The target is the head-to-tail stopper from Streptosporangiaceae.

Target sequence: MAVIGATLTLGVRRRRAGVDAHGTPVAGVLGEAGEWMPGRIVRRPDVDGDVETGPGGWVLAVDASWWPVAAGDQVVEQGGAGRVWTVVRASHRPSDFDPSIDYVRMEASLAE

Starting binder sequence: DEEGITEEELYELLKAAYQEFHSSDKFEYIKLAFMFVQEMRENGYSIKEIYEEVMEIIEEIKNQ

This is the structural model for those sequences.
């Protein structure tokens, strides 16, 4: 049985951009997970077969209110398995059907 | 044949659901259905497979 009704509750941990004392970019510290909203896994590398072999393997989608989302941010599942993904690449996409419906698409790799 | 579901028929189903739930507290689930359809198409699912998933989403919403 497909898990259609299992819309997840997802939160995002955002990295602060930063540089060290020498001006060299450094990975920022991840903030607390927040901005909780319904979202869905739209692709899993181990179930949906694959064409990806790319670094992510997962695709997640949420409402456009998260945009912008940057590579290195994390997506956190509230409850359930408590999965955490690291965003590899994100894009803001309008629906081809109804441009008033838009969303954030995230290619991600499972971190935990 | 049995599953000659076209892309137009799929989007008409979504439009009907949008109109039915447009002003309800369940509208966010219909928005997720639009996102899911678009992503399933891009991941190579057939129109029939997508239509069946959307029908299940609509039935779950109606049964809440």
């Amino acid at each position: 049985m497909a898990v259609i009704g299992a819309t997840l509750t997802l939160g995002v941990r955002r990295r602060r951009a930063g540089v060290d004392a020498h001006g060299t970019p450094v990975a920022g510290v991840l903030g607390e997970a927040g901005e909780w909203m319904p979202g869905r896994i739209v692709r899993r590398p181990d179930v949906d077969g694959d064409v990806e072999t790319g670094p992510g393997g997962w695709v997640l989608a949420v409402d456009a209110s998260w945009w912008p989302v940057a590579a290195g941010d994390q997506v956190v599942e509230q409850g359930g398995a408590g999965r955490v993904w690291t965003v590899v690449r994100a894009s803001h996409r309008p629906s081809d059907f109804d441009p008033s419906i838009d969303y954030v698409r995230m290619e991600a790799s499972l971190a935990e | 044949d049995e599953e000659g579901i076209t892309e137009e028929e799929l989007y008409e189903l979504l439009k009907a659901a949008y109109q039915e739930f447009h002003s309800s507290d369940k509208f966010e689930y219909i928005k997720l259905a639009f996102m899911f359809v678009q992503e399933m198409r891009e991941n190579g699912y057939s129109i029939k497979e997508i239509y069946e998933e959307v029908m299940e989403i609509i039935e779950e919403i109606k049964n809440q």

All structures and binding effects described here are computed, and none has been measured.

## I5V in a loop

What does I5V do to a binder loop residue that has no steady contact with the target?

Predicted affinity is essentially unchanged. V5 makes no steady contact either, so trimming this side chain probably matters little to the interface. Elsewhere, binder E60 comes to rest against target A6, without evident benefit. The starting design remains the current lead.

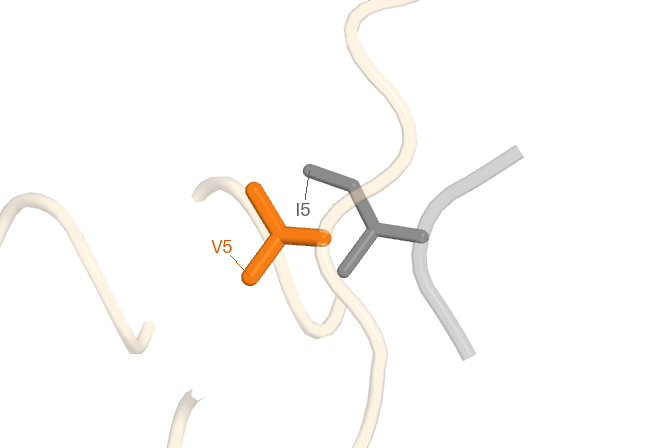
The I5V site, with no target residue near enough to draw; close-ups show the old side chain in gray, the new one in orange and target residues in blue. The close-ups each come from a single predicted structure, whose polar contacts are dashed; the description keeps to bonds found in a majority of the models.

## F36Q in helix 2

Binder F36 lies against target R40 and V42. How does F36Q, which exchanges an aromatic ring for an amide, fare?

The calculation favors it. Q36 keeps the contact with V42 and adds hydrogen bonds to R40 and to the V42 backbone, while binder N43 gains a hydrogen bond to target R43. This stretch of target strand seems to offer polar partners that glutamine can use and phenylalanine cannot. The variant becomes the current lead.

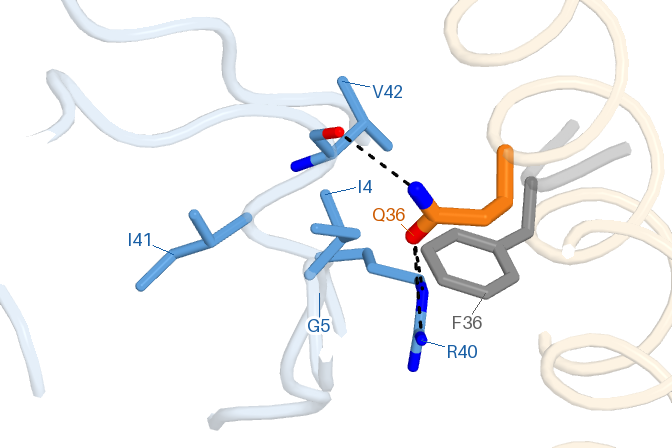
F36Q with target I4, G5, R40, I41 and V42.

## Q38L in helix 2

In the current lead, binder Q38 rests against D96 in a target loop. What happens with Q38L?

Predicted affinity decreases. L38 leans on target Y103 instead of D96. Glutamine here formed hydrogen bonds to the D96 backbone and Y103 in the starting design, so a likely reason is that leucine has no polar group to offer this site. Q38 stays.

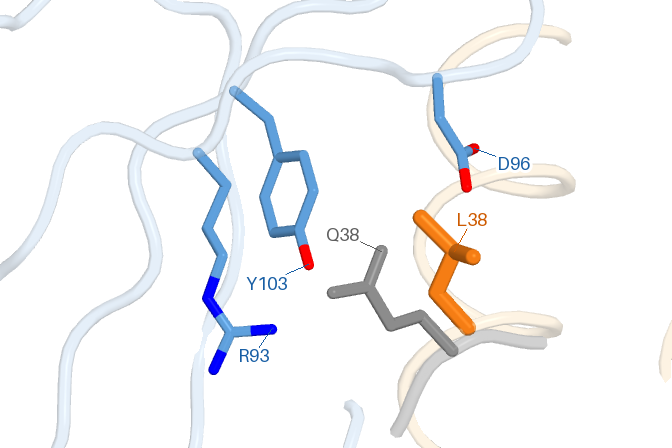
Q38L with target R93, D96 and Y103.

## Q38E in helix 2

Q38E keeps the shape of the binder side chain beside target D96 but gives it a negative charge. How does the calculation respond?

The replacement is disfavored, and the binder can no longer be placed reliably, so there are no new contacts to read. Glutamate lacks the amide's ability to donate hydrogen bonds and would bring its charge close to that of D96, either of which could contribute. The current lead is unchanged.

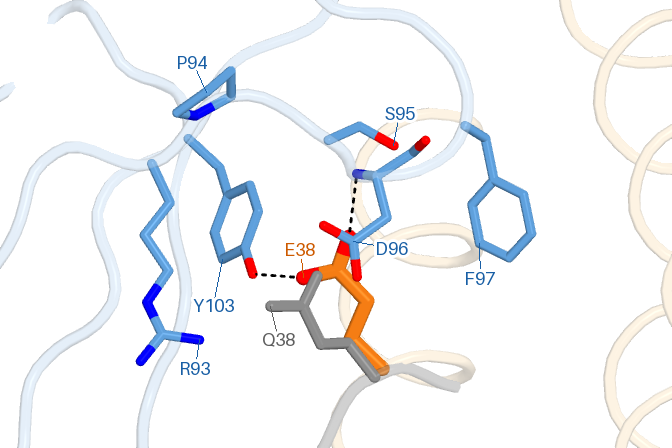
Q38E with target R93, P94, S95, D96, F97 and Y103.

## E39W in helix 2

Binder E39 touches target V42 and R105 and forms a salt bridge with the latter. What is the effect of E39W?

Predicted affinity decreases sharply, and the modelled binding position becomes uncertain. Tryptophan removes the charge that complements R105 and needs much more room. Both are plausible causes, and this variant cannot separate them. E39 is retained.

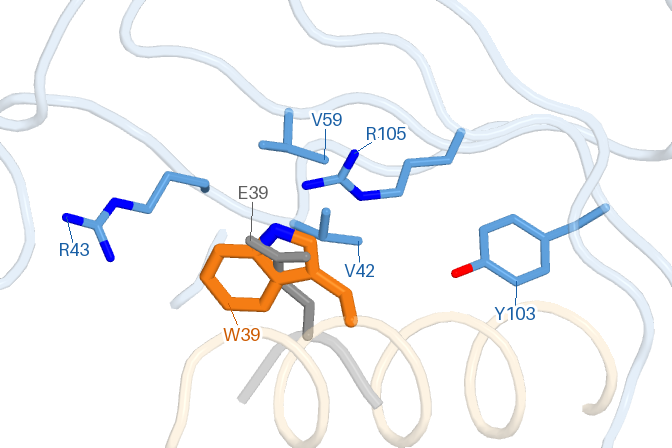
E39W with target V42, R43, V59, Y103 and R105.

## Q38F in helix 2

How does Q38F, which puts an aromatic ring where binder Q38 meets target D96, compare with the current lead?

It is disfavored by the calculation, which finds no dependable arrangement for the complex. Like leucine and glutamate, phenylalanine cannot donate a side-chain hydrogen bond, suggesting that the amide matters here. Its bulk may be a further burden. The binder keeps Q38.

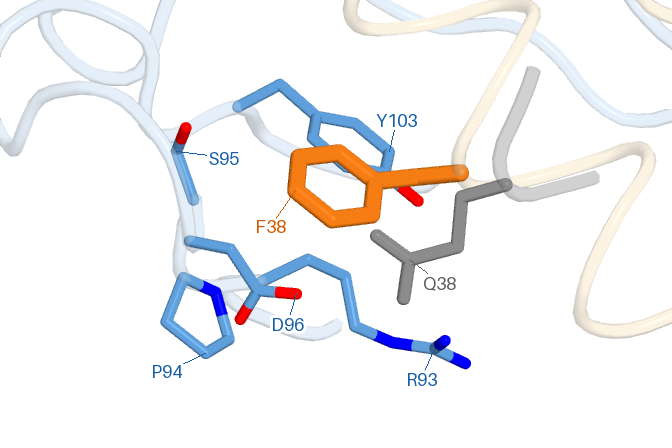
Q38F with target R93, P94, S95, D96 and Y103.

## M35W in helix 2

Binder M35 sits against target A61, V62 and Y103. What follows when M35W enlarges it?

Predicted affinity increases. W35 keeps those neighbors, reaches target D63 and forms a hydrogen bond to the backbone of target I101. The site apparently has room for a broad ring and a partner for the indole NH. Although binder Y18 loses contact with target I101, and binder N43 its packing against target R43, the variant becomes the current lead.

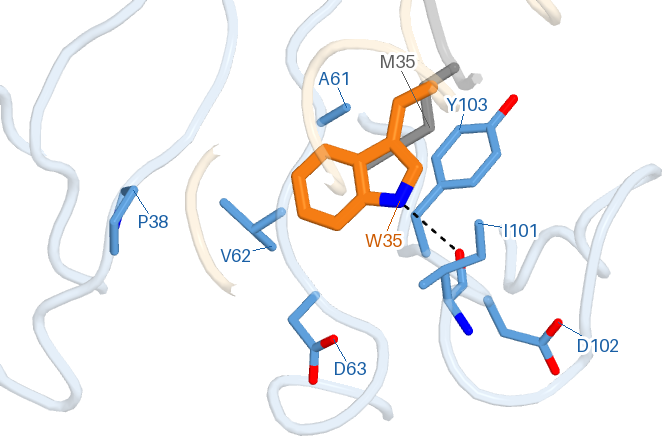
M35W with target P38, A61, V62, D63, I101, D102 and Y103.

## K15H in helix 1

Binder K15 lies alongside target F97. Does K15H alter the prediction?

The calculation favors this replacement, and it is carried forward. H15 touches the same F97, so the contacts do not explain the gain. A compact, mostly neutral ring may be a better neighbor for phenylalanine than a flexible, charged lysine, but that is conjecture.

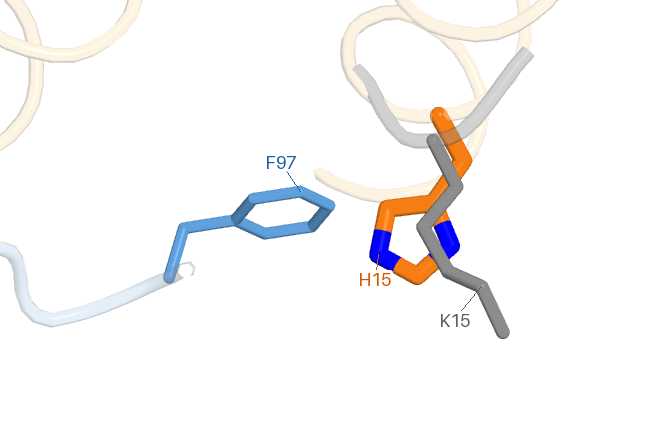
K15H with target F97.

## Q36F+E42M+E52R in helices 2 and 3

Binder Q36 hydrogen-bonds to target R40 and the V42 backbone, binder E42 forms a salt bridge with target R93, and binder E52 has no steady target contact. What does Q36F+E42M+E52R do?

It is strongly disfavored by the calculation, and no trustworthy binding position emerges. Q36F reverses an earlier predicted gain, and E42M removes the charge paired with R93. Losing these polar links is a reasonable explanation, but the share of each replacement, including E52R, is unknown. None is kept.

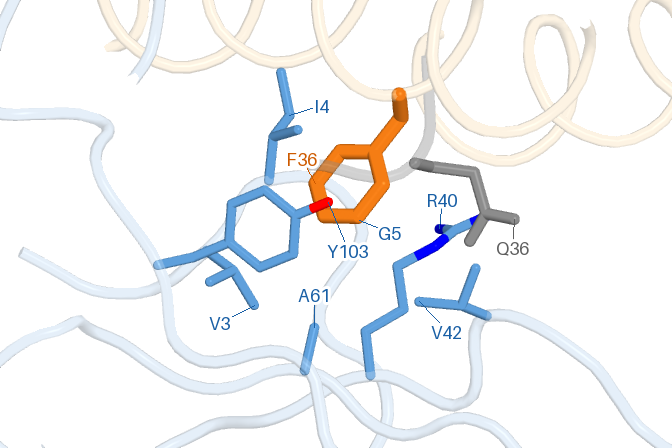
The Q36F replacement of this variant, with target V3, I4, G5, R40, V42, A61 and Y103.

## Q38V in helix 2

In the current lead, binder Q38 hydrogen-bonds to the backbone of target P94 and D96 and nestles against S95, D96 and Y103. How does Q38V fare?

Predicted affinity decreases. V38 still touches S95 and Y103 but loses the backbone bonds and the contact with D96. Binder N43 picks up a hydrogen bond to target R43, which evidently does not compensate. As with leucine, glutamate and phenylalanine, the missing feature is probably an amide that can bond to the target loop. Q38 remains.

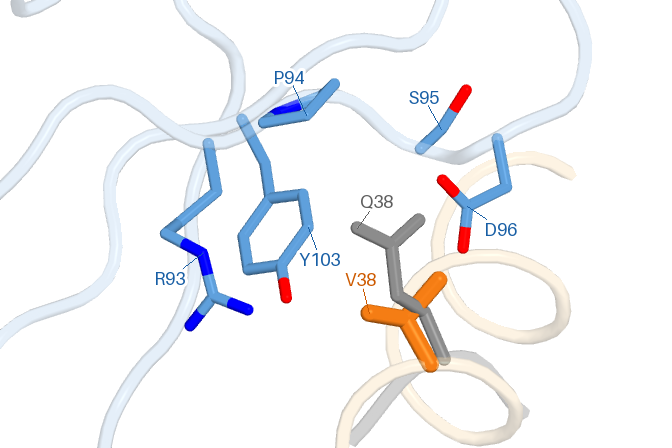
Q38V with target R93, P94, S95, D96 and Y103.

## E53I in helix 3

Binder E53 touches target V3 and I4, hydrogen-bonds to the backbone of I4 and G5, and forms a salt bridge with R40. What comes of E53I?

The calculation disfavors it. I53 only grazes R40, and the other contacts disappear. Despite the hydrophobic V3 and I4 nearby, the site seems to call for a carboxylate, which can accept backbone hydrogen bonds and pair with arginine at once. The current lead stands.

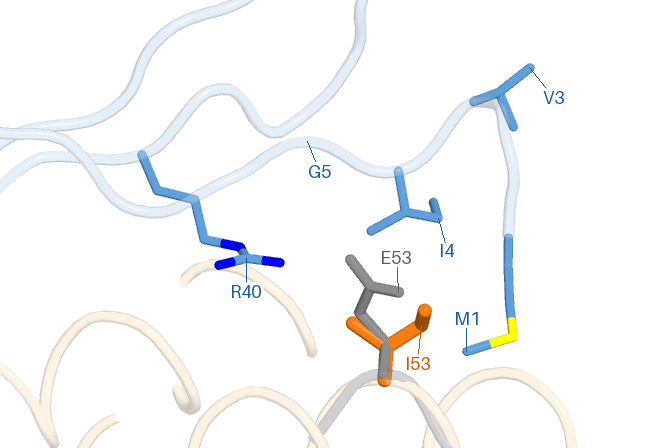
E53I with target M1, V3, I4, G5 and R40.

## F34L+Q36P+E60D in helices 2 and 3

Binder F34 rests against target F97 and I101, Q36 bonds to target R40 and the V42 backbone, and E60 hydrogen-bonds to target T7. What is the outcome of F34L+Q36P+E60D?

Predicted affinity decreases steeply, and the model cannot settle on how the binder sits. Proline removes the amide at position 36 and may distort the middle of helix 2, while the other replacements shorten side chains that reached the target. Any of them could contribute, and all are dropped.

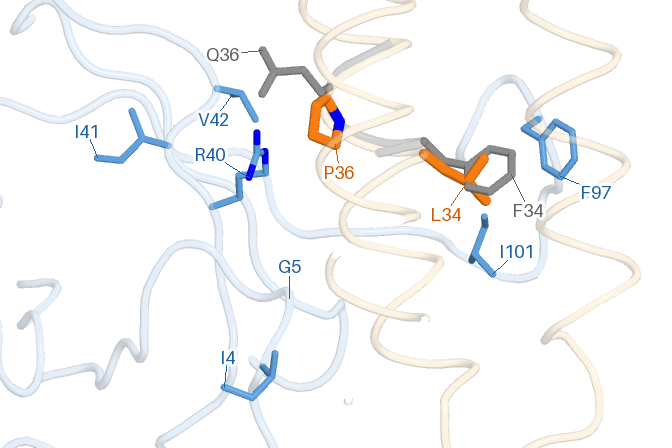
Q36P and F34L with target I4, G5, R40, I41, V42, F97 and I101.

## E28P+L32A+I61T in helices 2 and 3

Binder E28 sits near the like-charged target D63, L32 touches target T7, P38, G39 and R40, and I61 has no steady target contact. How does E28P+L32A+I61T compare?

This variant is favored by the calculation and becomes the current lead. P28 lies against target P38, A32 keeps only the R40 contact, and T61 makes no steady contact. Binder Y18 regains target I101, and binder K31 hydrogen-bonds to the backbone of target S100.

Relief of the repulsion with D63 may help, and a smaller residue 32 may let the helix settle differently. Proline is also generally easier to accommodate near the start of a helix, as here, than in its middle. No single replacement can be credited, since none is tested alone.

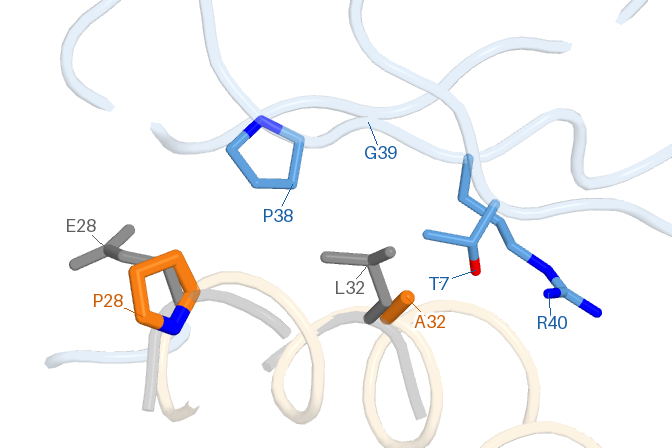
L32A and E28P with target T7, P38, G39 and R40.

## Q38V in the updated binder

Binder Q38 still bonds to the backbone of target P94 and D96 and touches S95, D96 and Y103. What does Q38V do in this new setting?

This time the decrease in predicted affinity is large. V38 again keeps S95 and Y103 while losing the backbone bonds, and a new contact between binder E56 and target V3 does not make up for it. The missing amide remains the likely cause, though the contacts do not explain why the penalty has grown. Q38 is kept.

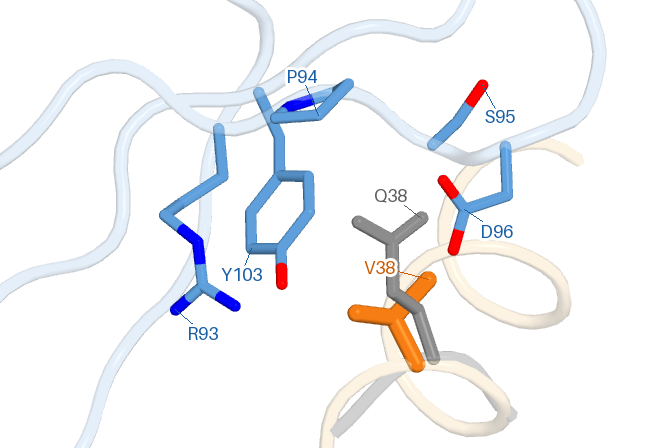
Q38V in the updated binder, with target R93, P94, S95, D96 and Y103.

## Q38V+N43A+I50T in helices 2 and 3

Binder Q38 holds the backbone of target P94 and D96, N43 just brushes target R43, and I50 has no steady target contact. What does Q38V+N43A+I50T yield?

The calculation strongly disfavors the combination. V38 has only glancing contact with target R93 and Y103, while A43 and T50 are about as uninvolved as the residues they replace. Q38V alone causes a large predicted loss in this same binder, so it may be enough to explain the result. The current lead is unchanged.

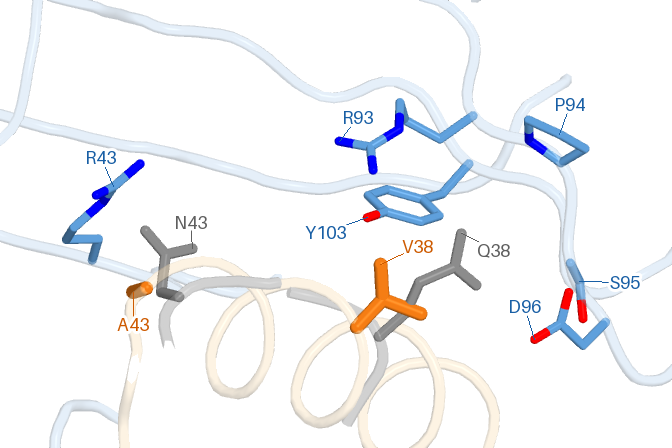
Q38V and N43A with target R43, R93, P94, S95, D96 and Y103.

## F34V in helix 2

Binder F34 meets the hydrophobic target residues F97 and I101. What happens when F34V makes it smaller?

Predicted affinity decreases markedly, even though V34 touches the same residues. Binder F27 loses target I101, and binder K31 loses its bond to the target S100 backbone. New contacts appear from binder Y18 to target D98 and from binder Y29 to target T7. The large ring probably fills space that valine cannot, keeping its neighbors seated against the target loop. F34 stays.

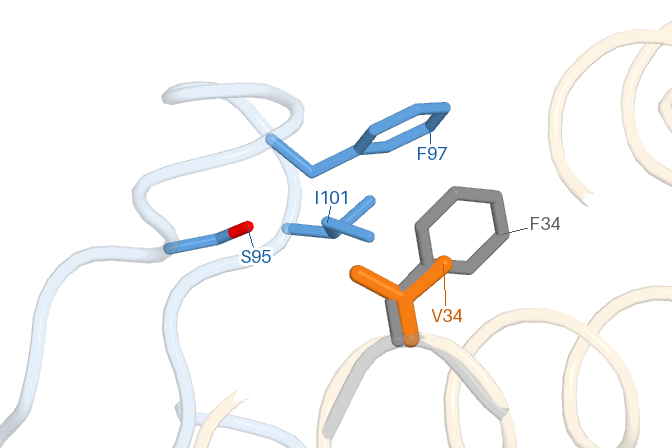
F34V with target S95, F97 and I101.

## Y29V+F34A+E53Y in helices 2 and 3

Binder Y29 touches target P38, F34 lies against target F97 and I101, and E53 engages target R40 and the backbone of I4 and G5. How is Y29V+F34A+E53Y judged?

It is heavily disfavored by the calculation. V29 meets target G5, A34 only skims I101, and Y53 has a hydrogen bond to R40 in place of the salt bridge and backbone bonds. Binder F27, K31 and I57 lose contacts, while binder Y18, R41 and E56 gain others, including a salt bridge from R41 to target D96.

The result is consistent with the earlier cost of shrinking F34 and of removing the E53 carboxylate, although it cannot be assigned to one replacement. The variant is not carried forward.

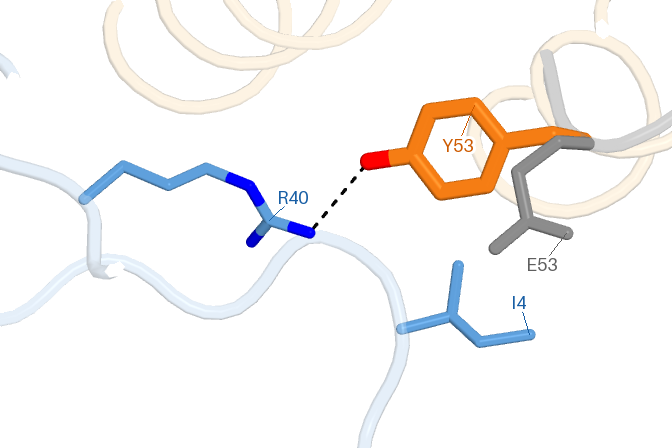
E53Y with target I4 and R40, the old binder superimposed on the new pose.

## What the target wants

The best design overall carries K15H+E28P+L32A+M35W+F36Q+I61T. Its predicted affinity is far higher than that of the starting binder, and its interface is modelled with confidence.

Final binder sequence: DEEGITEEELYELLHAAYQEFHSSDKFPYIKAAFWQVQEMRENGYSIKEIYEEVMEIIEETKNQ

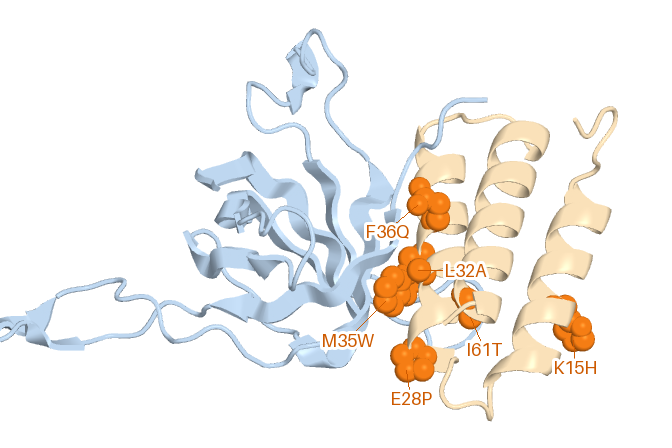
The final complex, with the target in pale blue, the binder in pale orange and side chains that differ from the start as orange spheres.

The predictions favor an interface carried mainly by binder helix 2. They prefer a large aromatic side chain at position 34 against target F97 and I101, a patch also covered by binder Y11, L14, Y18 and F27. At position 35 they favor tryptophan, which spreads across target A61, V62, D63 and Y103 and bonds to the I101 backbone. Glutamine is preferred at 36, for target R40 and the V42 backbone, and at 38, for the backbone of target P94 and D96.

Acidic binder residues answer the target's arginines: E39 pairs with R93 and R105, and E53 pairs with R40 while holding the backbone of I4 and G5. Binder E42 also pairs with R93, though it is never tested alone. Histidine is favored over lysine at 15 for unclear reasons, and P28, A32 and T61 are supported only as a group.

The calculations argue against shrinking F34, putting hydrophobic or acidic side chains at 38, or trading the carboxylates at 39 and 53 for hydrophobic groups. Proline in the middle of helix 2 also looks risky, although it appears only alongside other replacements.